User: The target is 5-carboxymethyl-2-hydroxymuconate isomerase from Bacteroidota.

Target sequence: MPHITLECSNNIEADFKAIFQTLADELVATGHIPRLGVKCRAVPSSDHFIIDGNPDYKMVNLLIRLREGRSLEVRKELSEIGMKVLQKYFEKEINAKEIILSTEIKELIVGLDLTKNAVR

Starting nanobody, numbered sequentially: QVQLVESGGGLVQAGGSLRLSCAASGRTDDTFGMAWFRRAPGKEREFVAAIDFDSGGLYYTDSVKGRFTISRDHAKNTVSLQMNSLRPEDTAVYYCAASFSEELNDEKFDSWGQGTRVTVSA

Backbone model:
Amino acid sequence: MPHITLECSNNIEADFKAIFQTLADELVATGHIPRLGVKCRAVPSSDHFIIDGNPDYKMVNLLIRLREGRSLEVRKELSEIGMKVLQKYFEKEINAKEIILSTEIKELIVGLDLTKNAVR
Amino acid sequence: QVQLVESGGGLVQAGGSLRLSCAASGRTDDTFGMAWFRRAPGKEREFVAAIDFDSGGLYYTDSVKGRFTISRDHAKNTVSLQMNSLRPEDTAVYYCAASFSEELNDEKFDSWGQGTRVTVSA
């Protein structure tokens, strides 16, 4: 684990592989995330509505799903790393005042998360 | 691959302390956990302690609870075993092992060190 998902409005244009590489490297560097468990994806929405429906508005939500057991302080650190990486890659949209960025951590209950990792 | 090298073994009197260290090199980011095992003369290898890198969970066999402490220094890629209140029955070769298995119930260890000898005299 973890599962890392970028949920975004369909008007986002980004180098998702670069974002995922940076996320993985920085999260793994904390010592709280095993690299072999890192699984990233981007999920664009078919439709979206932000504030008043202005079509220029964008959103990106980073969801990190991981096994329970990490402290609140560790989970805060991981969430803050996620936000820092998003701010780096969406600096133009922030400066244009056209984007909402968010991060969240969700814990998976030990014993209910089953994973067969047959990679490597 | 991960390579594991143990250190810190030696001769100590009963009631004494030792700190074992396991240095990991290679693909250290691929490990989901590390453990200490021991083999006493004439006995089978047995589990001593483990640390789960995916959750931070710590595990000990009953005979060492309250006496031994496993810890990790991620920056140095090391796992240590602090052994206090040592007893003659703790005499064994101690092995460090690493697991690449993401499966929660998988007790397979994919890499092993060569071992470090601990002798506890009466």
């Amino acid at each position: 684990m973890p599962h890392i998902t970028l949920e975004c409005s369909n008007n986002i244009e980004a180098d998702f592989k670069a974002i995922f590489q940076t996320l993985a490297d920085e999260l793994v560097a904390t010592g709280h995330i095993p690299r072999l468990g890192v699984k990233c994806r981007a999920v664009p929405s078919s439709d979206h509505f932000i504030i008043d429906g202005n079509p220029d508005y964008k959103m990106v939500n980073l969801l990190i799903r991981l096994r329970e057991g990490r402290s609140l302080e560790v989970r805060k650190e991981l969430s803050e790393i996620g936000m820092k990486v998003l701010q780096k890659y969406f600096e133009k949209e922030i400066n244009a005042k056209e984007i909402i960025l968010s991060t969240e951590i969700k814990e998976l209950i030990v014993g209910l998360d089953l994973t067969k990792n047959a990679v490597r | 691959q991960v390579q594991l090298v143990e250190s810190g073994g030696g001769l100590v009197q009963a009631g004494g302390s030792l700190r074992l260290s396991c240095a990991a090199s290679g693909r250290t980011d691929d490990t989901f956990g590390m453990a200490w095992f021991r083999r006493a003369p004439g006995k089978e290898r047995e589990f001593v302690a483990a640390i789960d890198f995916d959750s931070g969970g710590l595990y000990y066999t009953d005979s060492v609870k309250g006496r031994f402490t496993i810890s990790r220094d991620h920056a140095k890629n090391t796992v240590s075993l602090q052994m206090n209140s040592l007893r003659p029955e703790d005499t064994a070769v101690y092995y460090c092992a690493a697991s690449f298995s993401e499966e929660l119930n998988d007790e397979k260890f994919d890499s092993w060190g060569q071992g470090t000898r601990v002798t506890v005299s009466a």

All structures and binding outcomes here are predicted rather than measured.

What happens with asparagine in place of the nanobody's Phe32 and glutamine in place of Glu102?

Reply: Phe32 rests on target Pro34, Leu36 and Gly37. Glu102 salt-bridges target Lys39 and hydrogen-bonds to Met1, Arg67 and Asn117. Predicted binding is greatly reduced, with no reliable pose. Losing either hydrophobic packing or the charge pair could be responsible.

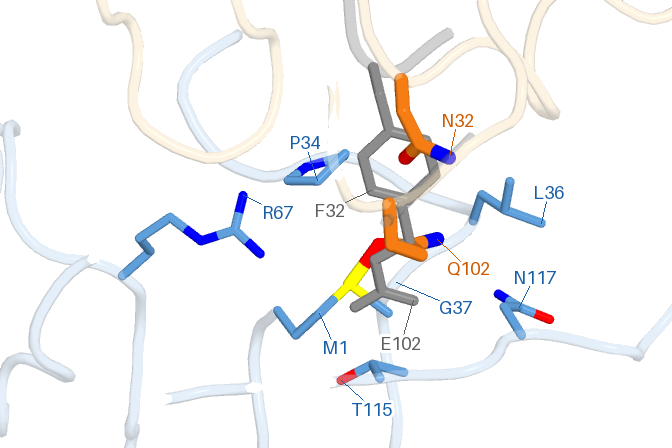
Asparagine replaces Phe32 and glutamine replaces Glu102 near target Pro34, Leu36 and Asn117, with old side chains gray, new ones orange and target residues blue. The close-ups each come from a single predicted structure, whose polar contacts are dashed; only those that persist from model to model count as bonds in the text.

User: And threonine in place of Ser55, with arginine in place of Glu102?

Reply: Ser55 grazes the target's Glu68–Arg70 loop, while Glu102 pairs with target Lys39. This design comes out far behind in the prediction and cannot be placed confidently. Arginine may be repelled by Lys39.

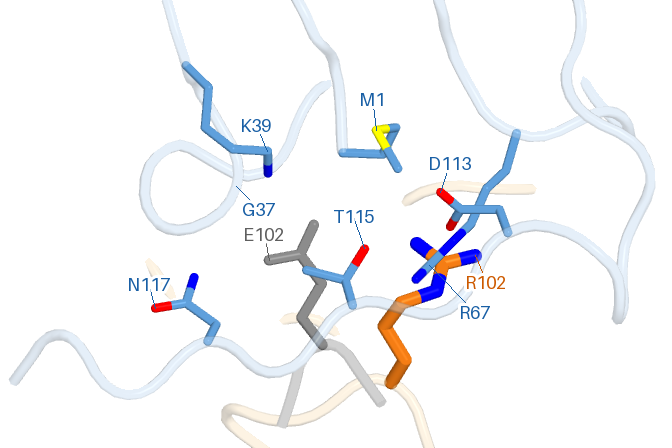
Arginine replaces Glu102 near target Lys39 and Arg67, overlaid on the earlier pose.

User: What about aspartate in place of Arg27 and phenylalanine in place of Asp54?

Reply: Arg27 lies near the target's like-charged Arg120, and Asp54 bridges target Arg67 and Arg70. The design is predicted to bind worse, its pose uncertain. Losing two salt bridges probably outweighs any relief from repulsion.

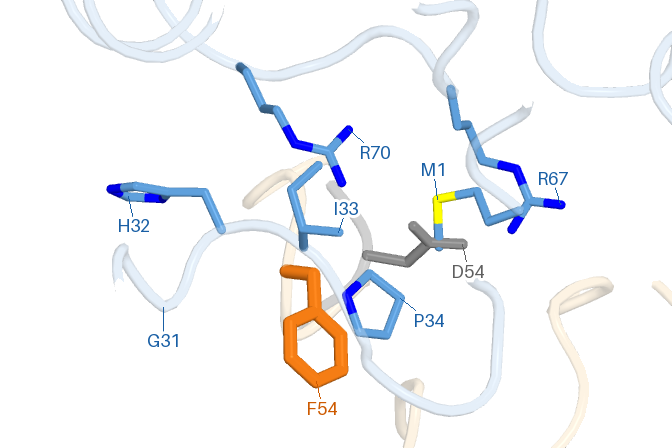
Phenylalanine replaces Asp54 near target Pro34, Arg67 and Arg70.

User: Glycine in place of Ser55 and arginine in place of Gly57?

Reply: In CDR2, Ser55 only brushes the target and Gly57 makes no lasting contact. Predicted binding is greatly improved, and this becomes the parent sequence for subsequent substitutions. Gly55 hydrogen-bonds backbone to backbone with target Arg70, although binder Asp54 loses its backbone bond there. Arg57 bonds to the target's Glu68 backbone and lies against Val110. Glycine's flexibility and arginine's reach may both contribute.

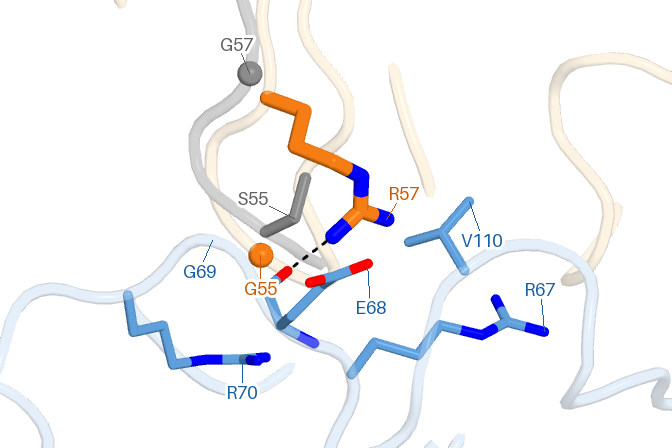
Glycine replaces Ser55 and arginine replaces Gly57 beside target Glu68, Arg70 and Val110.

User: How about histidine in place of Phe53 and lysine in place of Glu103?

Reply: Phe53 skims target His32, Pro34 and Arg70, and Glu103 skims target Thr115. The design falls far behind its parent in the prediction, without a dependable pose. Such light contacts do not explain the drop, though lysine may suit this basic surface poorly.

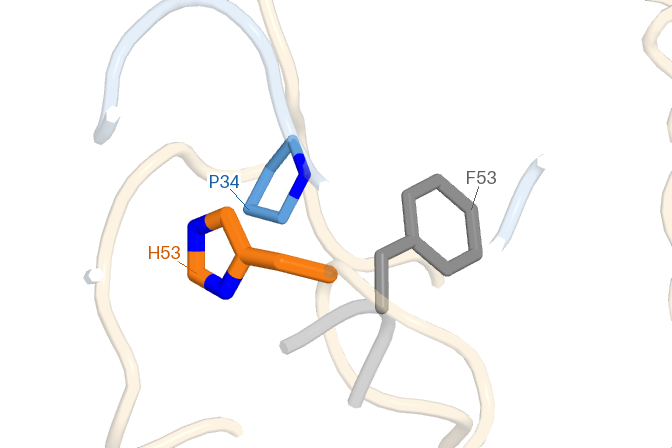
Histidine replaces Phe53 near target Pro34, overlaid on the earlier pose.

User: What comes of glutamine in place of Asp29 and glutamate in place of Asp30?

Reply: In CDR1, Asp29 pairs with target Arg35, while Asp30 touches target Leu36 and pairs with Arg120. The design is predicted to bind better and becomes the parent sequence. Gln29 trades its salt bridge for hydrogen bonds to Arg35 and contact with target Val28. Glu30 holds Arg120 but leaves Leu36. The added hydrogen bonds may help, though neither substitution is tested alone.

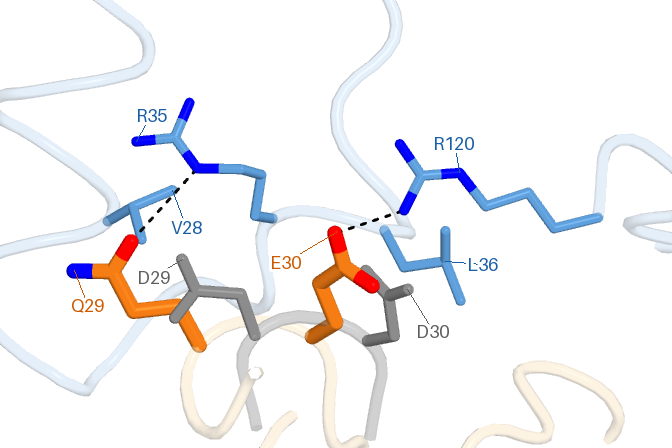
Glutamine replaces Asp29 and glutamate replaces Asp30 near target Val28, Arg35, Leu36 and Arg120.

User: And serine in place of Gly55, with tyrosine in place of Glu103?

Reply: Gly55 bonds to the target's Arg70 backbone, and Glu103 now pairs with target Lys116. Predicted binding is sharply reduced, and no trustworthy pose emerges. A stiffer CDR2 or the missing charge could account for it.

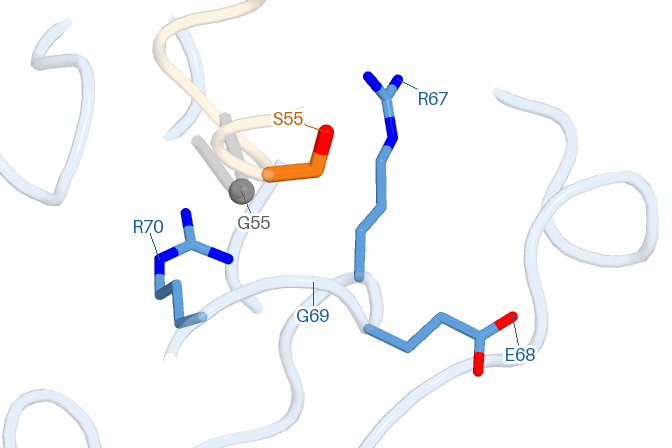
Serine replaces Gly55 beside the target's Arg67–Arg70 stretch.

User: What if serine in place of Gly55 comes with aspartate in place of Glu30?

Reply: Gly55 bonds to target Arg70, and Glu30 pairs with target Arg120. The design is predicted to bind much worse. Both interactions survive, however, and Asp30 touches target Leu36, while binder Arg57 swaps its hydrogen bond to target Glu68 for a salt bridge. These contacts leave the loss unexplained.

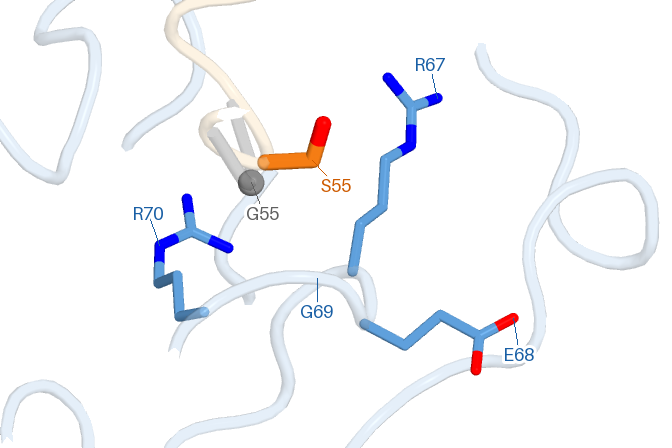
Serine replaces Gly55 near target Glu68, Gly69 and Arg70.

User: Tryptophan in place of Phe32 and glutamate in place of Asp54?

Reply: Phe32 covers target Pro34, Leu36 and Gly37. Asp54 contacts target Met1 and Pro34 besides bridging Arg67 and Arg70. The prediction puts this design far behind, with no settled pose. Both substitutions keep similar chemistry but add size, suggesting a tight fit at one or both sites.

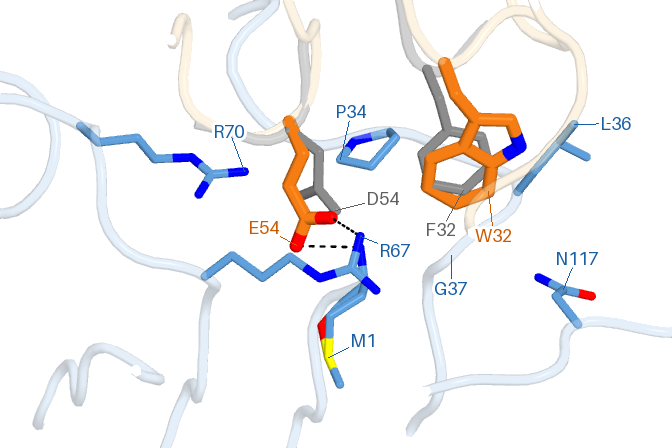
Tryptophan replaces Phe32 and glutamate replaces Asp54 near target Pro34, Leu36, Arg67 and Arg70.

User: How do aspartate in place of Gln29 and tryptophan in place of Leu104 fare?

Reply: Gln29 touches target Val28 and bonds to Arg35, while Leu104, in CDR3, leans on target Arg67 and Val110. This design comes out ahead in the prediction and becomes the parent sequence. Asp29 regains the Arg35 salt bridge while keeping the backbone bond and Val28 contact. Trp104 has no persistent partner, but binder Glu103 shifts from target Lys116 to Arg67 and the Thr115 backbone. Any benefit from tryptophan may therefore be indirect.

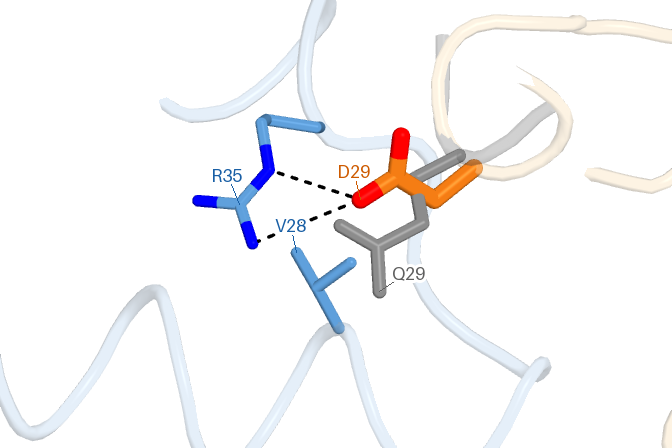
Aspartate replaces Gln29 beside target Val28 and Arg35.

User: What about leucine in place of Glu30 and asparagine in place of Glu103?

Reply: Glu30 now touches target Leu36 as well as pairing with Arg120. Glu103 pairs with target Arg67, close to the acidic Asp113. Predicted binding is greatly reduced. Leu30 keeps the packing and Asn103 hydrogen-bonds to Arg67, but both salt bridges vanish and binder Asp29 loses its packing and backbone bond. Neutral contacts seem a poor exchange for the charge pairs.

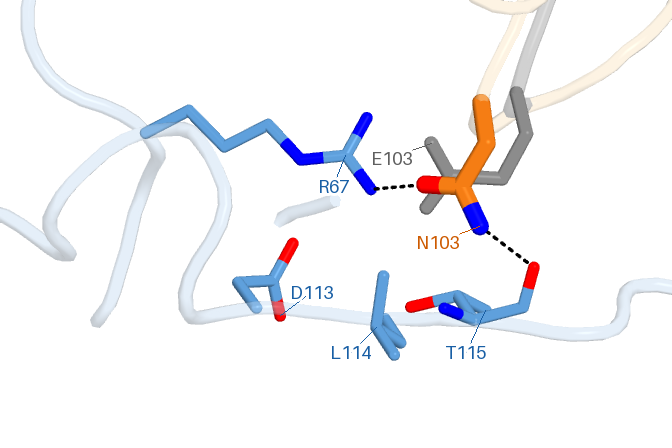
Asparagine replaces Glu103 near target Arg67, Asp113 and Thr115.

User: Glutamate in place of Phe32 and glutamine in place of Asp54?

Reply: Phe32 occupies the target's Pro34–Gly37 patch, and Asp54 holds target Arg67 and Arg70. The design is predicted to bind far worse and has no convincing pose. Putting charge on a nonpolar patch while removing it beside two arginines is probably costly.

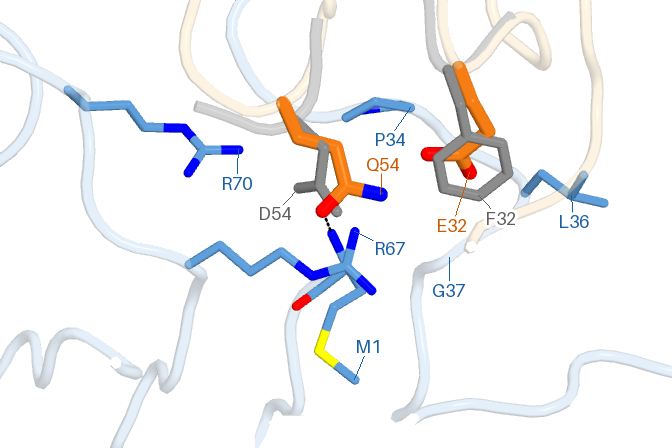
Glutamate replaces Phe32 and glutamine replaces Asp54 near target Pro34, Leu36, Arg67 and Arg70.

User: And serine in place of Phe32, with glutamine in place of Glu103?

Reply: Phe32 sits on that same patch, and Glu103 engages target Arg67 and Thr115. The pair comes out far behind in the prediction. Ser32 makes no stable contact, and Gln103 keeps the Thr115 bond without the salt bridge. New packing by binder Asp54 and Glu102 apparently cannot compensate.

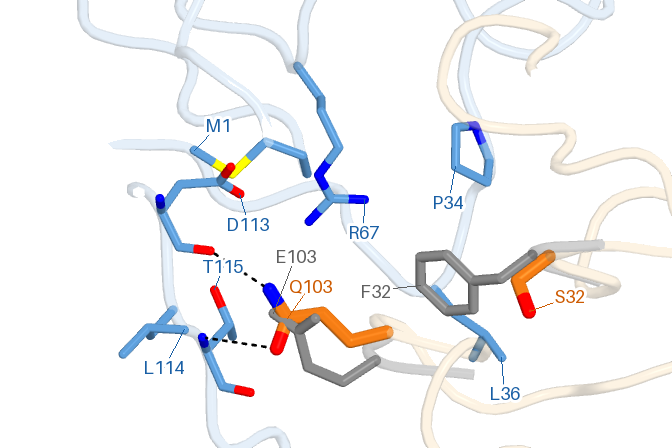
Serine replaces Phe32 and glutamine replaces Glu103 near target Pro34, Leu36, Arg67 and Thr115.

User: What follows from tyrosine in place of Asp29 and glycine in place of Glu102?

Reply: Asp29 contacts the target's helical Val28 and Arg35, while Glu102 links target Met1, Lys39, Arg67, Thr115 and Asn117. Predicted binding is steeply reduced, leaving the pose unresolved. Glycine cannot supply glutamate's side-chain network, a likely cause, though tyrosine also forfeits a salt bridge.

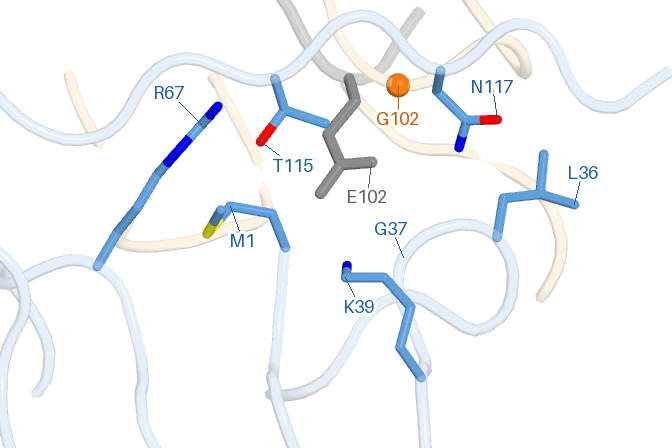
Glycine replaces Glu102 near target Met1, Lys39, Arg67 and Asn117.

User: Valine in place of Phe32 and tyrosine in place of Gly55?

Reply: Phe32 lies against target Pro34, Leu36 and Gly37, and Gly55 meets the target's Arg70 backbone. The design is predicted to bind much worse, with no clear placement. Valine may be too short for the patch, and tyrosine may crowd the target loop.

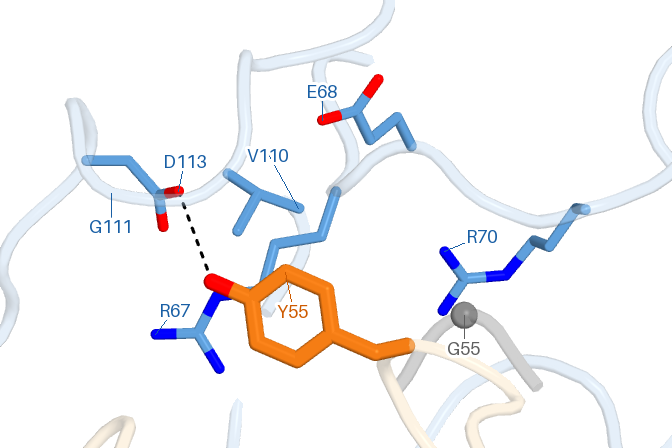
Tyrosine replaces Gly55 near target Arg67, Arg70 and Val110.

User: How about isoleucine in place of Thr31 and aspartate in place of Glu107?

Reply: Thr31 just reaches target Pro34, and Glu107 has no consistent target contact. Predicted binding is reduced. The new residues engage no more than the old, but binder Arg57 loses its bond to target Glu68, and framework His74 slips from target Ala29 and Gly31 to His32. An indirect shift in fit seems plausible.

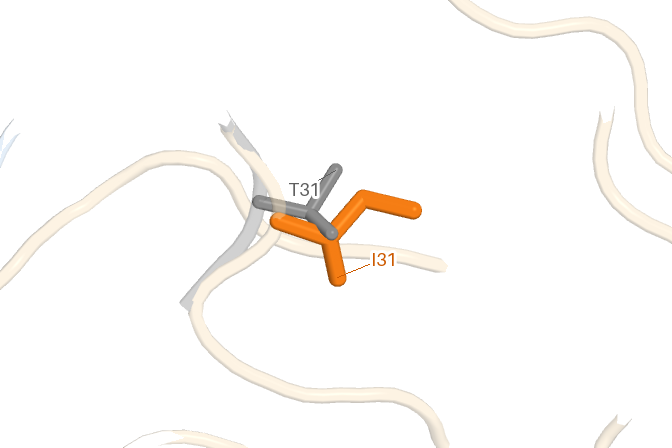
Isoleucine replaces Thr31, with no target residue near enough to draw.

User: Which design ranks highest, and what does this target want from a binder?

Reply: The best design is: QVQLVESGGGLVQAGGSLRLSCAASGRTDETFGMAWFRRAPGKEREFVAAIDFDGGRLYYTDSVKGRFTISRDHAKNTVSLQMNSLRPEDTAVYYCAASFSEEWNDEKFDSWGQGTRVTVSA

It carries Glu30, Gly55, Arg57 and Trp104, has a confidently modelled interface, and is predicted to bind far better than the start.

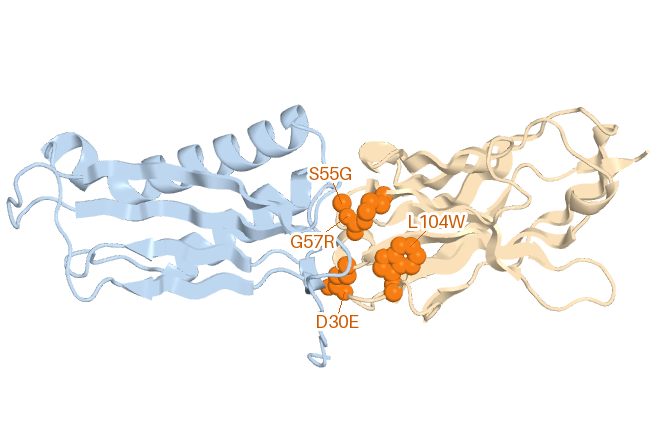
The whole final complex shows the target in pale blue, the binder in pale orange, and side chains differing from the start as orange spheres.

Because substitutions come in pairs, individual preferences are inferences. The predictions favor a binder with Phe32 on the target's Pro34, Leu36 and Gly37, surrounded by acidic side chains facing basic ones. Binder Asp29, Glu30, Asp54, Glu102 and Glu103 meet target Arg35, Arg120, the Arg67/Arg70 pair, Lys39 and Arg67, respectively, although glutamine also serves at position 29. Beside the target's Glu68–Arg70 loop, they favor flexible glycine at binder position 55 together with a long arginine at 57.

They disfavor designs that shrink, enlarge or add polarity to Phe32, lengthen Asp54, give Gly55 a side chain, or remove the negative charge at binder positions 30, 54, 102 or 103.